# Side-chain changes in a minibinder against FliT

The binder covers a mostly helical surface of the flagellar protein FliT from Comamonadaceae, where aromatic and aliphatic side chains lie among acidic and small polar ones.

Target sequence: MFPSHSPQQAAIAAQLTAEIGAYERELEGLIERRWDPELYRSVSDRFDRMQMYAESLPGLSTSWTELLISRVELMHALWTASSPSRMGGKVRACYAQHRELLAEVRRKGRIFVPA

Starting binder, 79 residues: GEFSDEELERLAELAERLIEVREWYERAQEDTSELEDFLEENGITPEEYRAMARAEYERARRKFERVKRAIEEERAARQ

All structures and effects here come from computational prediction, with nothing measured in a laboratory. Each round alters the baseline, the best design up to that point, and is compared with it.

## Round 1: M52I/A60Q

This pair comes out far behind in the prediction. In binder helix 3, Met52 lies against target Trp35, Tyr40 and Trp79, while Ala60 grazes target Leu68 and Val72. The variant cannot be placed reliably. Branched isoleucine may fit the aromatic cluster poorly, or glutamine may crowd a nonpolar spot.

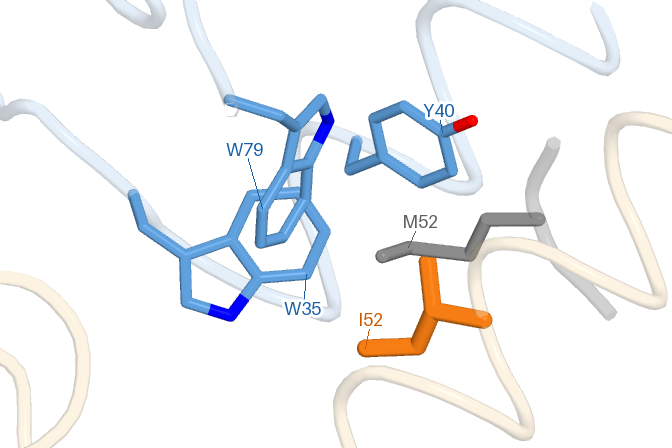
M52I beside target Trp35, Tyr40 and Trp79, with the old side chain gray, the new one orange and target residues blue. The close-ups each come from a single predicted structure, whose polar contacts are dashed; only those that persist from model to model count as bonds in the text.

## Round 2: E34Q/F64S

Predicted binding is essentially unchanged. Binder loop residue Glu34 skirts target His76 and Thr80, and glutamine stays marginal. At binder position 64, neither phenylalanine nor serine makes a lasting contact.

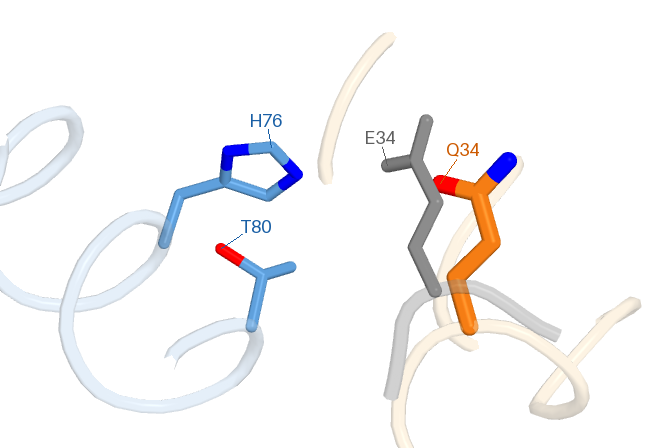
E34Q near target His76 and Thr80.

## Round 3: R17W/R59Q

These changes are computed to be strongly unfavorable. In the baseline, binder Arg17 forms a salt bridge with target Glu73, and binder Arg59 with target Asp48. No dependable arrangement emerges for the variant. Losing both charges is a plausible cause, though the two changes are not separated here.

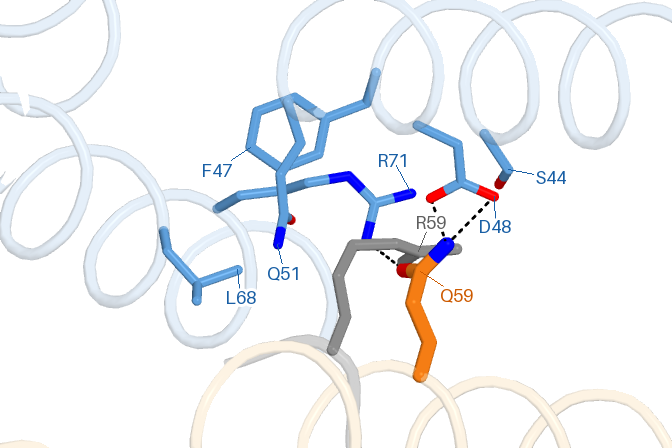
R59Q among target Phe47, Asp48, Leu68 and Arg71.

## Round 4: R59W

The prediction puts R59W level with the baseline. Tryptophan keeps the contacts with target Phe47 and Leu68, adds packing against Ser44 and Arg71, and hydrogen-bonds to Asp48. This, with relief of repulsion from target Arg71, may offset the lost salt bridge. The binder also shifts, rearranging its helix 1 contacts.

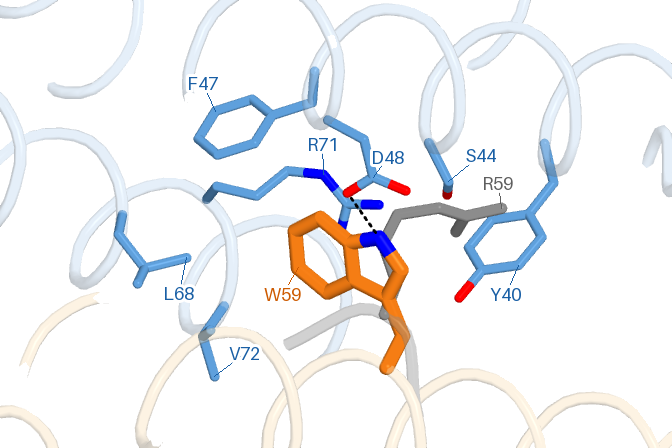
R59W with target Phe47, Asp48, Leu68 and Arg71, the old binder overlaid on the new pose.

## Round 5: E34R

Reversing this charge is computed to be neutral. The binder's new arginine only brushes target Trp79 and Thr80, remaining as peripheral as the glutamate.

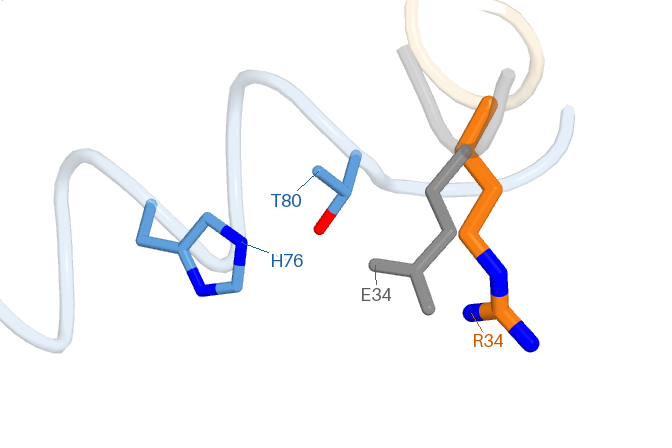
E34R near target His76 and Thr80.

## Round 6: K63I

K63I is predicted to impair binding severely. Binder Lys63, in helix 3, pairs with target Glu55 and lies along target Trp64, Thr65 and Leu68. Isoleucine retains only the Leu68 contact, which suggests that the site needs lysine's reach and charged tip.

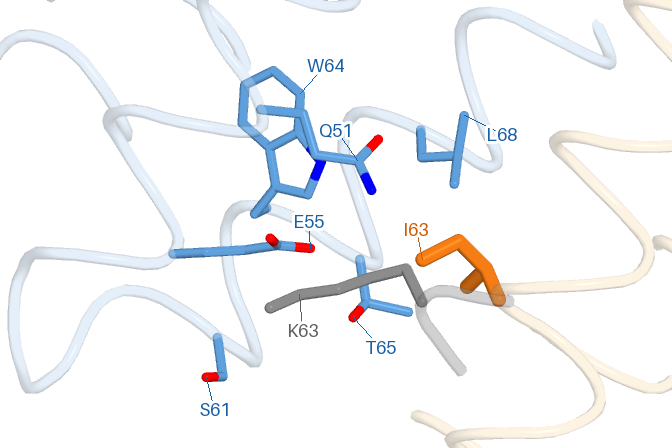
K63I with target Glu55, Trp64, Thr65 and Leu68.

## Round 7: D37G

The computed result is a tie. Binder Asp37, in helix 2, hardly reaches target Ser82, and glycine has no stable partner. Binder Trp24 gains contacts with target His76 and Trp79, without net benefit.

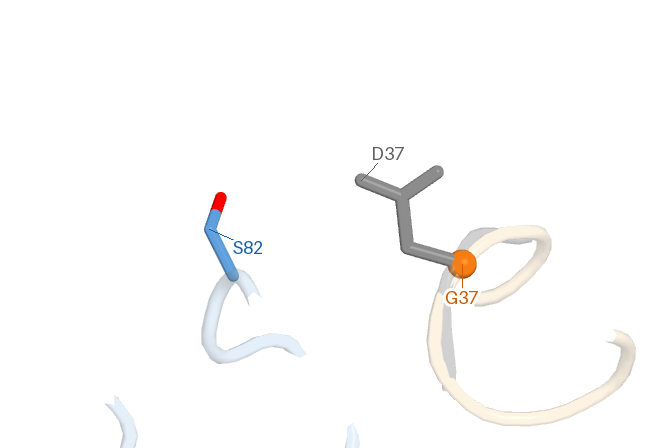
D37G beside target Ser82.

## Round 8: L14K/R17W

The variant comes out behind in the prediction. In binder helix 1, Leu14 covers target Thr65, Glu66 and Ile69, whereas lysine meets only Ile69. Binder Trp17 rests against target Glu73 but lacks arginine's salt bridge and Ile69 contact. Either loss could be responsible.

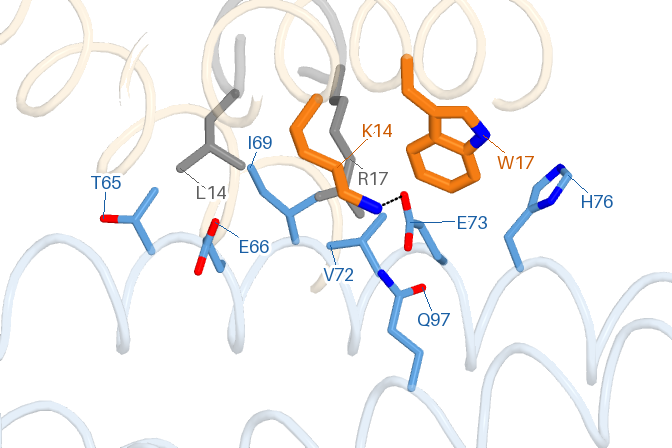
L14K/R17W facing target Thr65, Glu66, Ile69 and Glu73.

## Round 9: F64Y/V67Q

Together these changes are predicted to improve binding, and both enter the baseline. Binder Phe64 and Val67, in helix 3, have little contact with the target. Tyrosine now meets target Thr65, while glutamine lies against target Ser61 and Thr62 and hydrogen-bonds to Thr62 and Thr65. Polar groups seem to suit this hydroxyl-rich patch, though neither change is tested alone. Binder Arg10 also gains a salt bridge to target Glu104.

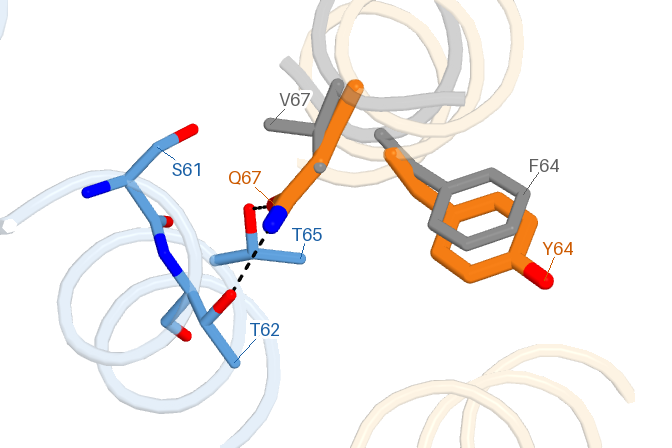
F64Y/V67Q with target Ser61, Thr62 and Thr65.

## Round 10: L35A

L35A is computed to be favorable and is carried forward. Binder loop residue Leu35 sits against target Trp79 and Thr80, which alanine scarcely reaches. Binder Glu56 regains a contact with target Trp79, while binder Met52 loses one with target Tyr40. The smaller residue may let its neighbors settle, but the contacts do not clearly explain the gain.

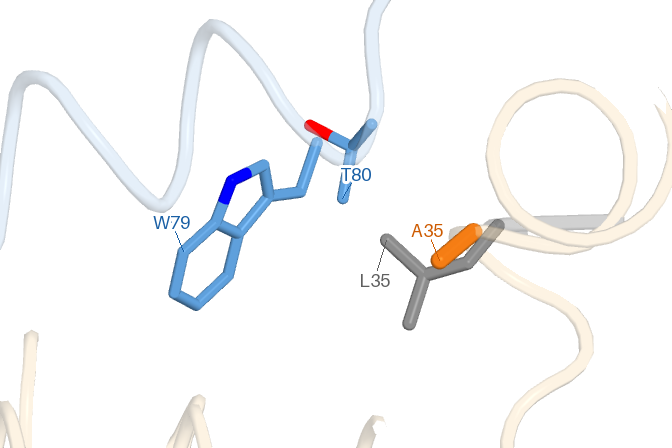
L35A beside target Trp79 and Thr80.

## Round 11: A35V

Valine makes no appreciable difference to predicted binding. It restores packing against target Trp79 and Thr80, so filling this space appears unnecessary. The baseline keeps Ala35.

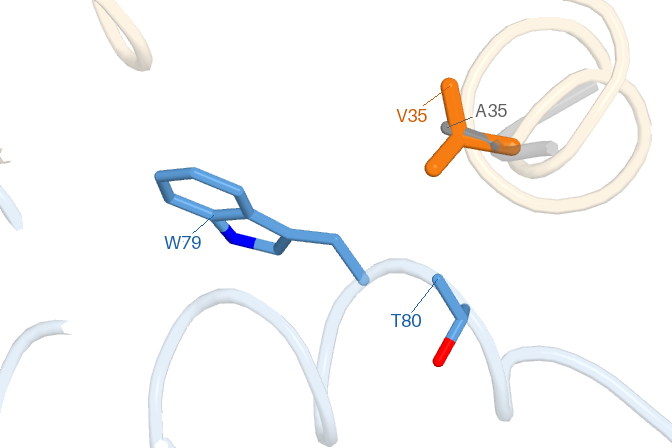
A35V beside target Trp79 and Thr80.

## Round 12: N42H

This change comes out even in the prediction. Binder Asn42, in helix 2, touches target Trp35. Histidine does too, and also reaches target Arg34 and hydrogen-bonds to target Arg86, with no evident advantage.

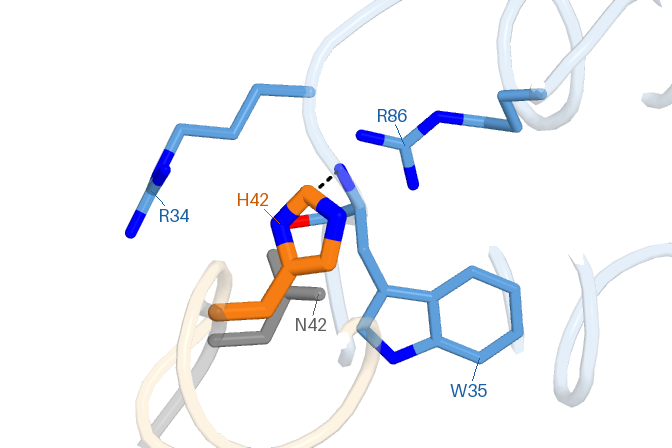
N42H with target Arg34, Trp35 and Arg86.

## Round 13: R17M

Methionine is predicted to impair binding. In this baseline, binder Arg17 bridges target Glu66 and Glu73. Its replacement makes nonpolar contacts with target Leu68, Ile69 and Val72, and binder Arg10 loses its salt bridges as well. Added packing apparently cannot replace charge pairing along this acidic stretch.

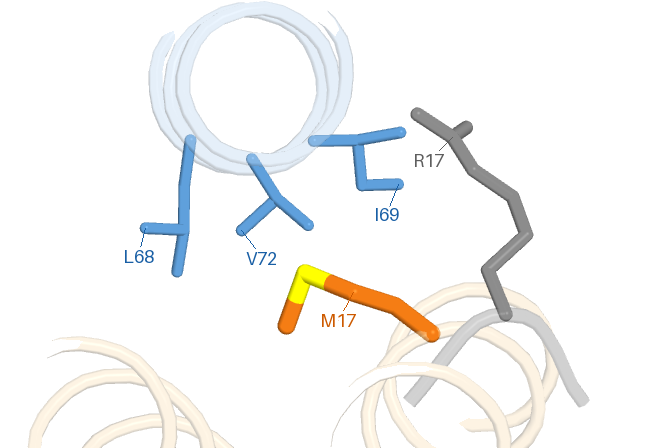
R17M with target Leu68, Ile69 and Val72, the old binder overlaid on the new pose.

## Round 14: W24R/D37E

The pair is computed to be neutral. Binder Trp24 spans target Val72, His76 and Trp79, while arginine keeps only His76 and approaches the like-charged target Lys90. Binder Glu37 adds hydrogen bonds to target Ser83, so a loss and a gain may cancel.

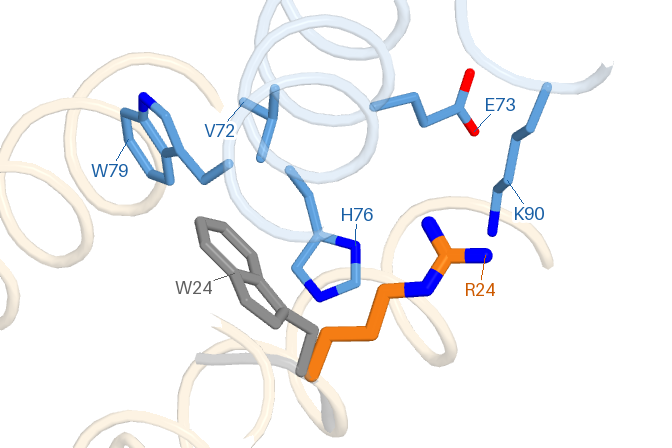
W24R among target Val72, His76, Trp79 and Lys90.

## Round 15: V21L

Predicted binding holds steady. Leucine extends the contact of binder Val21 with target Val72 to include Glu73, but binder Trp24, Arg59 and Lys63 each give up some packing, possibly offsetting it.

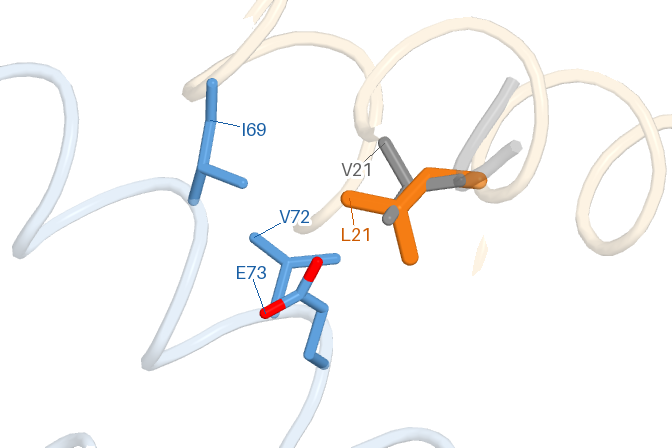
V21L facing target Ile69, Val72 and Glu73.

## Round 16: Q67K

Q67K ties with the baseline in the prediction. Like binder Gln67, lysine lies against target Ser61 and hydrogen-bonds to target Thr62, suggesting that either long hydrogen-bond donor serves.

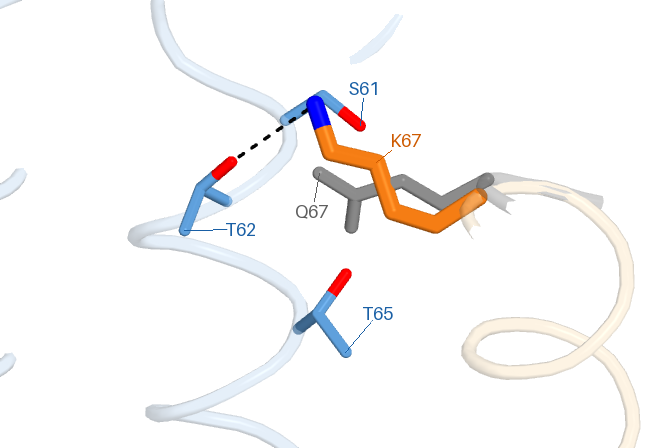
Q67K with target Ser61, Thr62 and Thr65.

## Round 17: R17Q/R59Q

This variant comes out far behind in the prediction. Both binder glutamines make only glancing contact, and the arginines' salt bridges to target Glu66, Glu73 and Asp48 disappear. Binder Arg10 also loses its pairing with target Glu104. Glutamine at binder position 59 offers neither arginine's charge nor tryptophan's broad surface, although its share of the decline is unresolved.

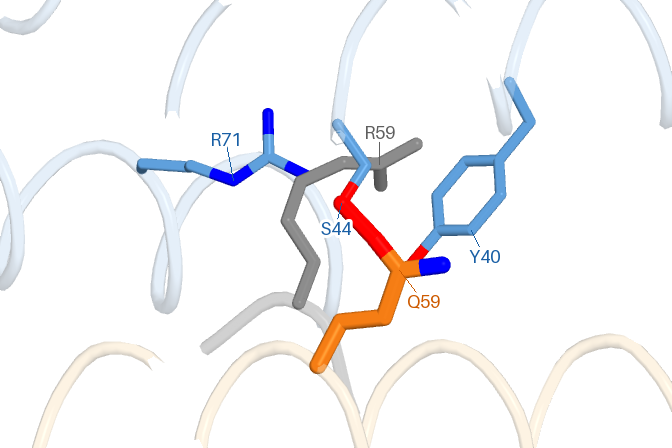
R59Q with target Tyr40, Ser44 and Arg71, the old binder overlaid on the new pose.

## L35A/F64Y/V67Q

The best design carries L35A/F64Y/V67Q and comes out far ahead of the start in the prediction, with a confidently modelled interface.

Final sequence: GEFSDEELERLAELAERLIEVREWYERAQEDTSEAEDFLEENGITPEEYRAMARAEYERARRKYERQKRAIEEERAARQ

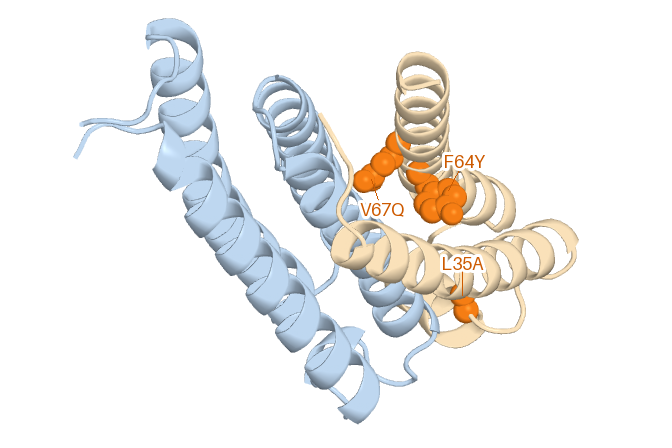
The final complex, with the target pale blue, the binder pale orange and the L35A/F64Y/V67Q side chains as orange spheres.

## What FliT wants from a binder

The predictions favor long, basic binder side chains that combine packing with polar contacts. The clearest cases are Arg17, facing target Glu66 and Glu73, and Lys63, which crosses target Trp64, Thr65 and Leu68 and can reach Glu55 or Ser61. Binder position 59 accepts arginine or tryptophan, both of which cover target Phe47 and Leu68 while engaging Asp48.

Near target Ser61, Thr62 and Thr65, the favored binder combination is Tyr64 with glutamine or lysine at 67. At binder position 35, alanine or valine is preferred to leucine. Binder Met52, against the target's tryptophans, and Leu14, against target Ile69, appear worth keeping, though each is changed only as part of a pair. The changes tried at binder positions 21, 24, 34, 37 and 42 have little net computed effect, even when they add contacts.

The predictions argue against removing the charge from binder Arg17, alone or together with Arg59, and against replacing binder Lys63 with a short, branched nonpolar residue.